The target is an mRNA interferase from Bacillaceae, a member of a family of toxins that cut messenger RNA; the chain shown may be one domain of it. The binder is an antibody Fv, a heavy and a light variable domain, and residues are numbered sequentially along each chain rather than by an antibody scheme.

Target sequence: MNVNKGDVYLADLGKGIESEQGGIRPVVIVSNHINNCYSPTVTIVPVTGQITEAKLPTHVELGFLINQERKSVVLVEQIKTISKKRLLQFITSLDSKLIDEIDDSISIQMQLVDF

Starting heavy and light chains: VH: QVQLQQSDAELVKPGASVKISCKASGYTFTRHYMHWAKQKPEQGLEWIGYINLYSGRTKYNEKFKGKATLTADKSSSTAYMQLNSLTSEDSAVYFCKRSPEGHWGQGTTLTVSS VL: DIQMTQSPASLSVSVGETVTITCRASENILNQLAWYQQKQGKSPQLLVYAASNLGDGVPSRFSGSGSGTQYSLKINSLQSEDFGSYYCQHYLYPTATFGGGTRLEIK

Backbone model:
């Protein structure tokens, strides 16, 4: 299975605990090219259709890009590694602007850059 | 010690452009965003925008889109702000700042006059 | 964008008095708020970051408080060197908007 950074897949994340995003949902591939080519796993950030009122700096809005009836938000703070076998169906690929926004939010989440 | 040294005051004619520099020292340049602010006489501070010094990506306050352009040169640890199509409304002191916690440049006074 | 409403716009008080300046954010800013003091002709200087942490070398008569959308800077036992302008700023990524400022004049 050949996946690319910025691809959106439907994935089975399994059971989450409390606010963890679980179940079958869209995810964005954020792992680098070498990982995506050679590893049995990928790094992802989950997508939700529930817009929270307590907005975090690591939330990236997708608007209606992947669901024409419901706004979607990427929850960068819930970054995790999953098996490629959990990837069910390709949905779309994000443009470079959105990929850059997600990358910047990852750097904020990991405190690699001070704002 | 952290230091942000800005370029000297500028006197320019309406319609011209100017490029203000902010040279950083005493820290890892790319580990911090660089912000810019404007202060007109007897007025408050306005946030212009930022540049991510690692990636070069920028974000602007809507008021300054098309007016300000933020760039940086990693090799010299210097951030720049270019202001275009100058009018008297652009006459102000301009500051660079690293991180909101308190490292400011000394300010660069811009006077736009015939 | 997050709007910051700072009050009062100006204040005239005597040395020794206690002053409170407030900032209201249009949405929750998760305590990502700084307070600055600016003397005429100078760059702003940090007083408080993260809503309540004093900057290095800042006298203990300054304190910050608040959460959510409401934040305050308090100056106990005002000194003559405290006159000047005060600004709040939120810095909740990806923007960093200032409040309108407060001019503090010593009576």
């Amino acid at each position: 299975m050949n996946v690319n950074k910025g691809d959106v897949y439907l994935a089975d994340l399994g059971k989450g605990i409390e606010s963890e995003q679980g179940g079958i949902r869209p995810v964005v591939i954020v792992s680098n090219h070498i990982n995506n080519c050679y590893s049995p796993t990928v790094t992802i950030v989950p997508v939700t259709g529930q817009i929270t009122e307590a907005k975090l700096p690591t939330h990236v809005e997708l608007g209606f890009l992947i669901n024409q009836e419901r706004k979607s938000v990427v929850l960068v703070e819930q970054i995790k590694t999953i098996s490629k076998k959990r990837l069910l169906q390709f949905i779309t690929s994000l443009d470079s602007k959105l990929i850059d926004e997600i990358d910047d939010s990852i750097s904020i989440q990991m405190q690699l850059v001070d704002f | 010690q952290v230091q942000l040294q800005q370029s000297d005051a500028e006197l320019v004619k309406p319609g011209a452009s100017v490029k203000i520099s902010c040279k950083a020292s005493g820290y890892t340049f790319t580990r911090h965003y660089m912000h810019w602010a404007k202060q007109k006489p007897e007025q408050g501070l306005e946030w212009i925008g930022y540049i991510n010094l690692y990636s070069g990506r920028t974000k602007y306050n809507e008021k300054f889109k098309g007016k300000a352009t933020l760039t940086a040169d990693k090799s010299s640890s210097t951030a720049y702000m270019q202001l275009n199509s100058l009018t008297s409304e652009d006459s102000a002191v301009y500051f660079c700042k690293r991180s909101p916690e308190g490292h400011w440049g000394q300010g660069t006074t811009l006077t736009v006059s015939s | 964008d997050i709007q910051m409403t700072q009050s009062p716009a100006s204040l005239s008080v005597s040395v020794g008095e206690t002053v409170t300046i407030t900032c209201r954010a249009s949405e929750n800013i998760l305590n990502q708020l700084a307070w600055y003091q600016q003397k005429q002709g100078k760059s702003p200087q940090l007083l408080v970051y993260a809503a309540s942490n004093l900057g290095d070398g800042v006298p203990s008569r300054f304190s910050g408080s608040g959460s959510g959308t409401q934040y305050s800077l308090k100056i106990n036992s005002l000194q003559s060197e405290d006159f000047g302008s005060y600004y709040c700023q939120h810095y909740l990524y990806p923007t960093a908007t200032f409040g309108g400022g407060t001019r503090l004049e010593i009576k």

The site combined a helical stretch, a loop around target Lys55 to Pro57, and the end of the chain, target Gln111 to Phe115. It was rich in acid, with target Asp100, Glu101, Asp104 and Asp114, but it also offered greasy surface at target Ile108, Val113 and Phe115. In the starting design, the backbones of heavy Arg31 and heavy Tyr33 hydrogen-bonded to the backbone of target Asp114. The ring of heavy Tyr33 lay against target Val113 and Phe115, where heavy Tyr50 and heavy His35 also touched Phe115. Heavy Arg57 formed salt bridges with target Asp100 and Asp104, while light Leu92 and light Tyr93 covered target Pro57. Every structure and every verdict below came out of a computer model; none was measured at the bench.

The first step made two changes, heavy Tyr33Lys + light Tyr93Phe. The annotation would read: probably a much worse binder. The running best stayed as it was. Heavy Tyr33 had rested on target Val113 and Phe115, and light Tyr93 on target Pro57, Ile108 and Phe115. The model gave no placement it trusted for either new residue. Lysine's flexible, charged chain probably suited the greasy patch poorly, but the two changes could not be separated.

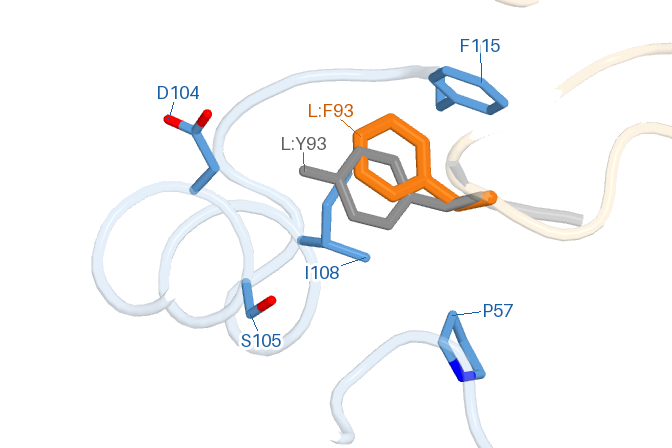
Light Tyr93Phe laid onto the earlier design's pose, with the old side chain gray, the new one orange, and target Pro57, Asp104, Ser105, Ile108 and Phe115 blue. Dashes in these pictures mark polar contacts in a single prediction; a bond that most other predictions lack is treated as absent in the text.

The next step was heavy Tyr33Val + heavy Arg57Asn. Taken together, the pair appeared to disfavor binding in the prediction, and the running best was kept. Valine is greasy but much smaller than tyrosine, and asparagine carries no charge to pair with target Asp100 and Asp104. Either loss could have contributed, though the model did not place the new side chains reliably enough to show what replaced the old contacts.

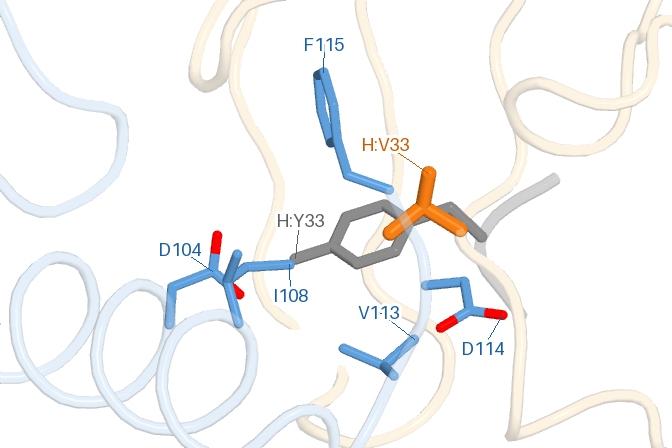
Heavy Tyr33Val beside target Asp104, Ile108, Val113, Asp114 and Phe115.

Then came heavy Tyr54Arg + heavy Glu101Pro. With both installed, the binder was predicted to be about equivalent, so the running best did not move. Heavy Tyr54 had made no lasting contact; heavy Arg54 hydrogen-bonded to target Ser107 and lay against target Val113. Heavy residue 101 touched nothing steadily before or after. Elsewhere, the side chain of heavy His35 lost its hydrogen bond to the backbone of target Phe115, which may have offset the gains.

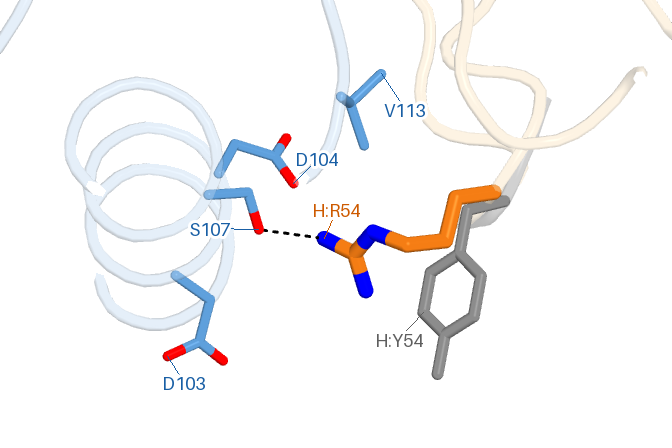
Heavy Tyr54Arg near target Asp103, Asp104, Ser107 and Val113.

The step after that was heavy Gly56Leu + heavy Pro100Ser. The binder with these changes was modelled as a stronger hit than the running best, and it became the new running best. Heavy Pro100 had only grazed target Phe115, whereas the backbone of heavy Ser100 hydrogen-bonded to that residue's backbone. Proline restricts backbone hydrogen bonding and serine does not, a plausible reason for the gain. Heavy Leu56 made no steady contact, so any contribution from it went unexplained. The side chain of neighboring heavy Ser99 also gained a hydrogen bond to the backbone of target Asp114.

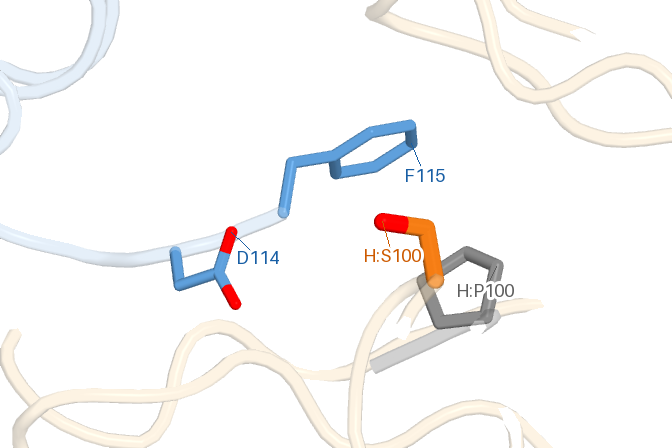
Heavy Pro100Ser next to target Asp114 and Phe115.

Heavy Tyr54Arg returned in the following step, now as heavy Tyr54Arg + heavy Ser99Gly. From what the model said, the pair likely had almost no effect on binding, and the running best stood. Heavy Arg54 kept the contact with target Val113 that heavy Tyr54 had made. Heavy Gly99, having no side chain, gave up serine's hydrogen bond to the backbone of target Asp114 and only brushed target Phe115. That bond may have been worth little, or something else may have compensated for it.

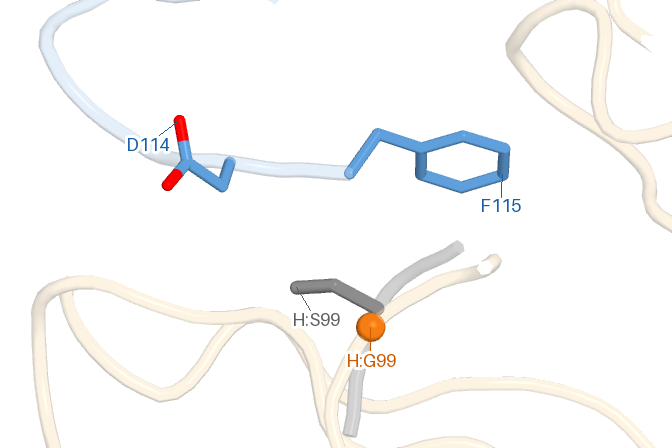
Heavy Ser99Gly facing target Asp114 and Phe115.

Three light-chain changes were made next: light Leu92Ile + light Tyr93Phe + light Pro94Leu. Judged against the running best, this variant's predicted hold on the target was far looser, and it was not carried forward. Light Leu92 and light Tyr93 had both covered target Pro57, and light Tyr93 also reached target Ile108 and Phe115. None of the replacements received a dependable placement. The swaps look mild on paper, and the contacts do not explain so large a loss.

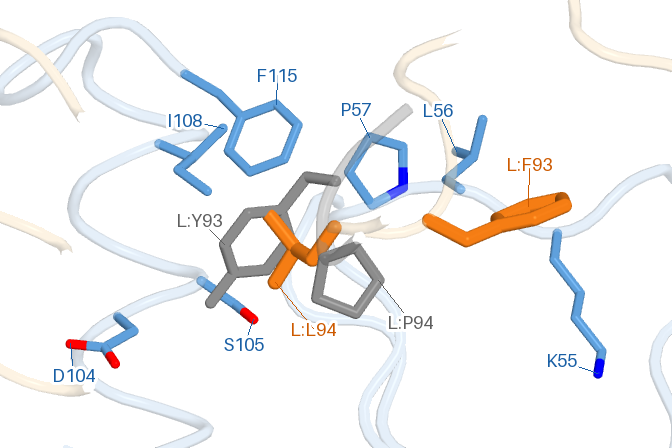
Light Tyr93Phe and light Pro94Leu around target Lys55, Leu56, Pro57, Asp104, Ser105, Ile108 and Phe115.

Heavy Arg57Tyr + light Pro94Asn followed. Annotated, this was probably a worse binder, and the running best remained. Heavy Arg57 had held a salt bridge with target Asp104. Heavy Tyr57 lay across target Asp100, Glu101 and Asp104 but carried no positive charge to answer them, a likely part of the cost. Light Asn94 touched target Phe115 as lightly as proline had, while light Tyr93 lost its contacts with target Ile108 and Phe115. New hydrogen bonds from heavy Tyr33 and heavy Asn52 to target Asp104 did not make up the difference in the prediction.

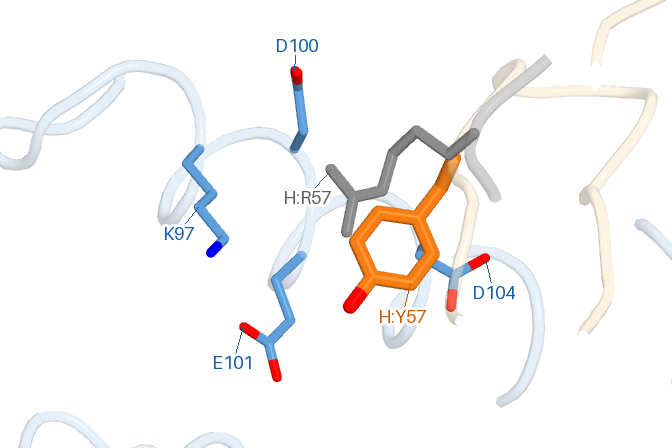
Heavy Arg57Tyr among target Lys97, Asp100, Glu101 and Asp104.

The next step combined heavy Arg31Met + heavy His35Phe + heavy Tyr54Trp. As a set, these changes appeared to be roughly binding-neutral in the model, so the running best was unchanged. Heavy residue 31 bonded to target Asp114 through its backbone, and methionine kept that link. Heavy Phe35 lost histidine's hydrogen bond to the backbone of target Phe115 but still rested on that residue. Heavy Trp54 stayed against target Val113, as tyrosine had. The neutral result fits an interface whose main contacts largely survived.

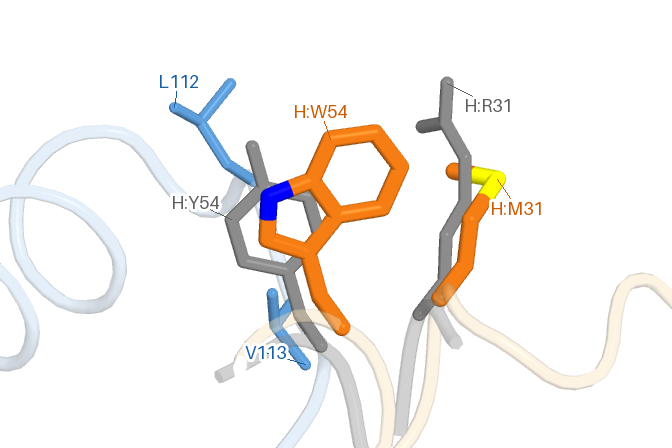
Heavy Arg31Met and heavy Tyr54Trp near target Leu112 and Val113.

Heavy Tyr33Arg + heavy Ser55Gly came next. With these installed, the binder was predicted to be far inferior, and the running best was retained. Heavy Tyr33 had been touching target Ile108, Val113 and Phe115; heavy Ser55 had only skimmed target Asp104. Neither replacement settled into a position the model trusted. Arginine might seem suited to an acidic site, but here it took the place of an aromatic ring on greasy surface, a probable mismatch.

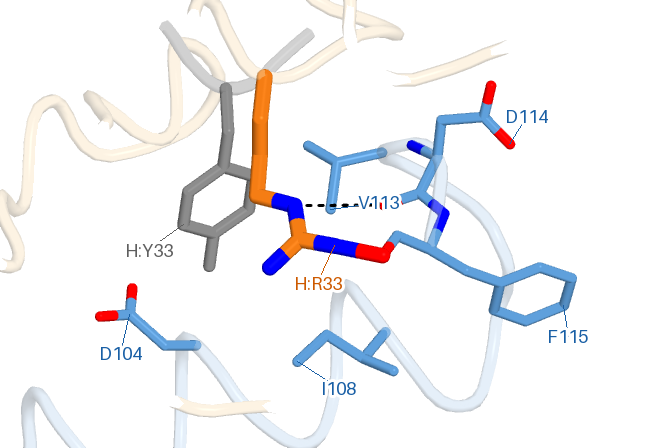
Heavy Tyr33Arg by target Asp104, Ile108, Val113, Asp114 and Phe115.

The following step was heavy Tyr54Arg + light Tyr93Arg. The model rated this binder a stronger hit than the running best, and both changes were carried forward. Heavy Arg54 touched target Leu112 as well as Val113. Light Arg93 kept tyrosine's contacts with target Pro57, Ile108 and Phe115, and its side chain added hydrogen bonds to the backbone of Pro57 and to target Ser105. Those added polar links plausibly helped. Heavy Tyr54Arg had been part of two neutral pairs, which hints that light Arg93 mattered more without proving it.

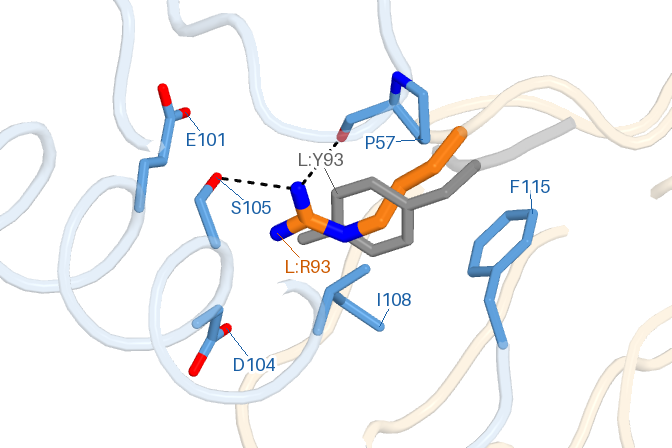
Light Tyr93Arg with target Pro57, Glu101, Asp104, Ser105, Ile108 and Phe115.

Next were heavy Arg31Glu + heavy Tyr50Arg. From what the model said, they likely diminished binding severely, and the running best was kept. Heavy Arg31 had bonded to target Asp114 through its backbone, and heavy Tyr50 had rested on target Phe115. Neither new side chain was placed with confidence. Glutamate put a negative charge close to an acidic residue, where repulsion is a reasonable suspicion, but the loss of heavy Tyr50 could have mattered just as much.

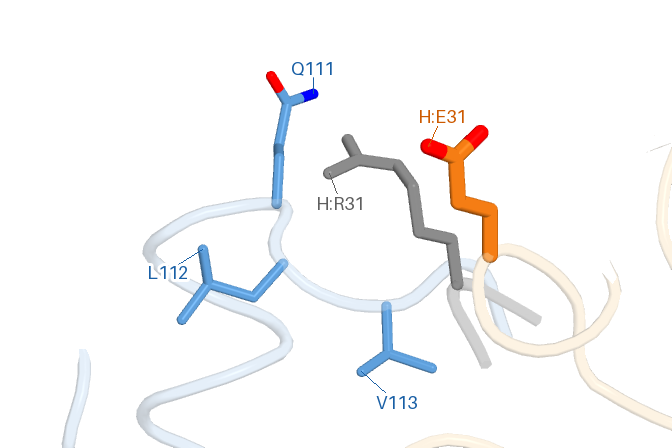
Heavy Arg31Glu laid onto the earlier design's pose, near target Gln111, Leu112 and Val113.

Then came heavy Asn52Tyr + heavy Ser99Val. Judged against the running best, the variant's modelled grip was far looser, and neither change was kept. Heavy Asn52 had hydrogen-bonded to target Asp104, and the side chain of heavy Ser99 to the backbone of target Asp114. The model gave no trustworthy view of the replacements. Tyrosine is much bulkier than asparagine, and valine's side chain cannot hydrogen-bond, so crowding and lost polar contact are both possible causes.

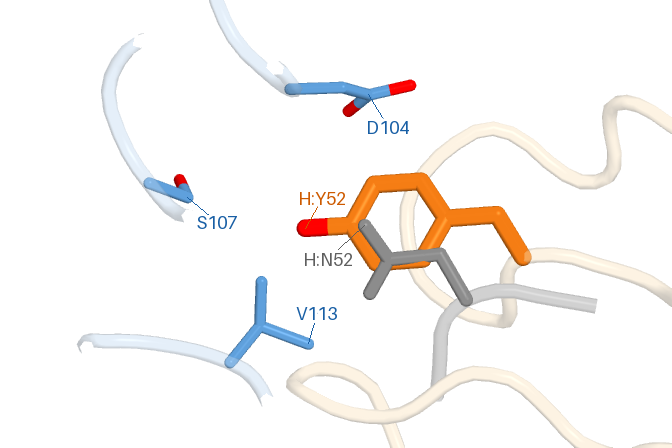
Heavy Asn52Tyr close to target Asp104, Ser107 and Val113.

Three changes followed together: heavy Ser55Asn + heavy Ser99Gly + light Tyr91Arg. The annotation here would be: probably a better binder, and the set became the new running best. Heavy Asn55 kept serine's hydrogen bond to target Asp104. Heavy Gly99 lost serine's bond to the backbone of target Asp114. Light Tyr91 had lain against target Phe115; the side chain of light Arg91 instead hydrogen-bonded to that residue's backbone, a likely but unisolated source of the gain. Heavy His35 and heavy Tyr50 lost their packing on Phe115, while light Pro94 gained some.

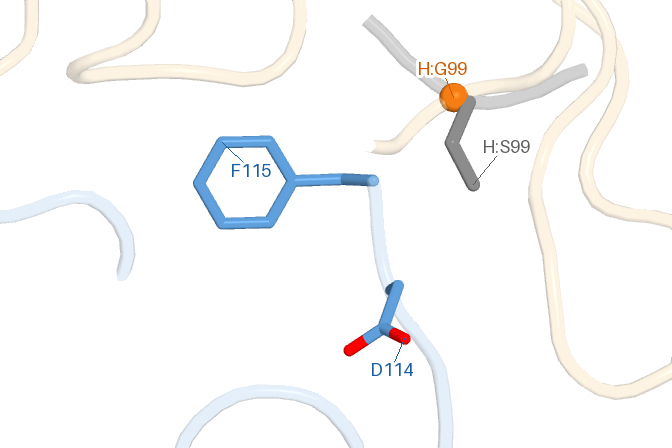
Heavy Ser99Gly beside target Asp114 and Phe115, in the three-change variant.

The next step was heavy Tyr33Phe + heavy Arg54Ser. Taken as a pair, these changes appeared to disfavor binding in the model, and the running best held. Heavy Phe33 kept every listed contact of tyrosine: the backbone bond to target Asp114 and the packing on target Val113 and Phe115. Heavy Ser54, being shorter, lost arginine's hydrogen bond to target Ser107 and merely skimmed target Val113. That loss is the more visible explanation, though a cost from removing tyrosine's hydroxyl cannot be excluded.

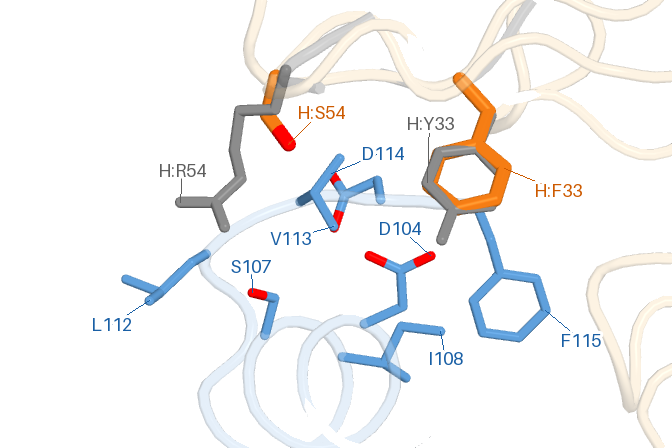
Heavy Tyr33Phe and heavy Arg54Ser around target Asp104, Ser107, Ile108, Leu112, Val113, Asp114 and Phe115.

Heavy Tyr33Ser + light Leu30Val was the step that followed. With the pair installed, the binder was predicted to be far inferior, and the running best stayed in place. Heavy Tyr33 had covered target Val113 and Phe115, and light Leu30 had touched target Ala54. The model was unsure where either new residue sat. Serine is too small and polar to replace an aromatic ring on that surface, which probably accounts for part of the loss.

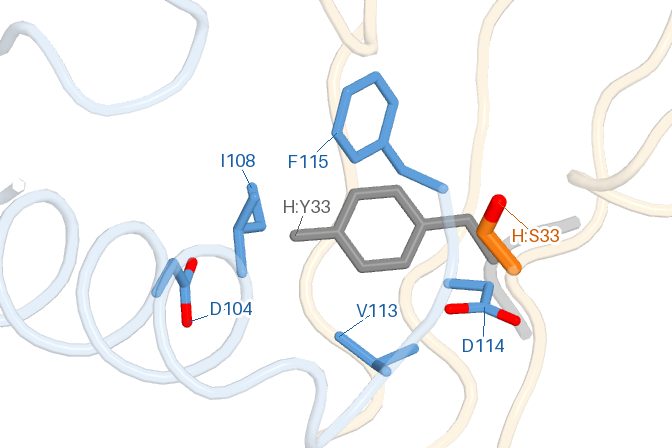
Heavy Tyr33Ser near target Asp104, Ile108, Val113, Asp114 and Phe115.

The best design overall was therefore the one from the step with heavy Ser55Asn + heavy Ser99Gly + light Tyr91Arg. It also carried heavy Tyr54Arg, heavy Gly56Leu, heavy Pro100Ser and light Tyr93Arg, and it was predicted to bind far better than the start.

Final heavy and light chains: VH: QVQLQQSDAELVKPGASVKISCKASGYTFTRHYMHWAKQKPEQGLEWIGYINLRNLRTKYNEKFKGKATLTADKSSSTAYMQLNSLTSEDSAVYFCKRGSEGHWGQGTTLTVSS VL: DIQMTQSPASLSVSVGETVTITCRASENILNQLAWYQQKQGKSPQLLVYAASNLGDGVPSRFSGSGSGTQYSLKINSLQSEDFGSYYCQHRLRPTATFGGGTRLEIK

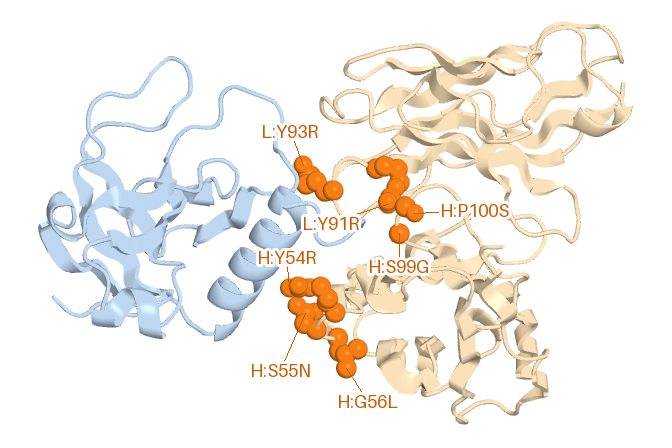
The whole final complex, with the target pale blue, the binder pale orange, and the side chains that differ from the start shown as orange spheres.

The predictions favor a binder that meets this target's acid with well-placed positive charge and its greasy end with an aromatic ring. Heavy position 33 should stay tyrosine: lysine, valine, arginine and serine all appeared in losing pairs, and even phenylalanine did, though alongside another loss. Heavy position 57 favors arginine, which can pair with target Asp104; asparagine and tyrosine both came with worse predictions. Arginine also looks useful at heavy 54 and at light 91 and 93, where it can hydrogen-bond around target Ser107, Phe115 and Pro57, although each arrived with other changes.

Small polar residues suit heavy 52 and 55, facing target Asp104, and serine suits heavy 100, where the backbone can bond to target Phe115. Heavy 99 tolerates glycine. Heavy 31 works mainly through its backbone and accepted methionine, but glutamate there is best avoided near target Asp114. Phenylalanine at light 93 was part of two large predicted losses and is also a poor bet. Positive charge is no cure-all: the predictions favor it beside the acids and exposed backbone, not in place of heavy Tyr33, and probably not in place of heavy Tyr50.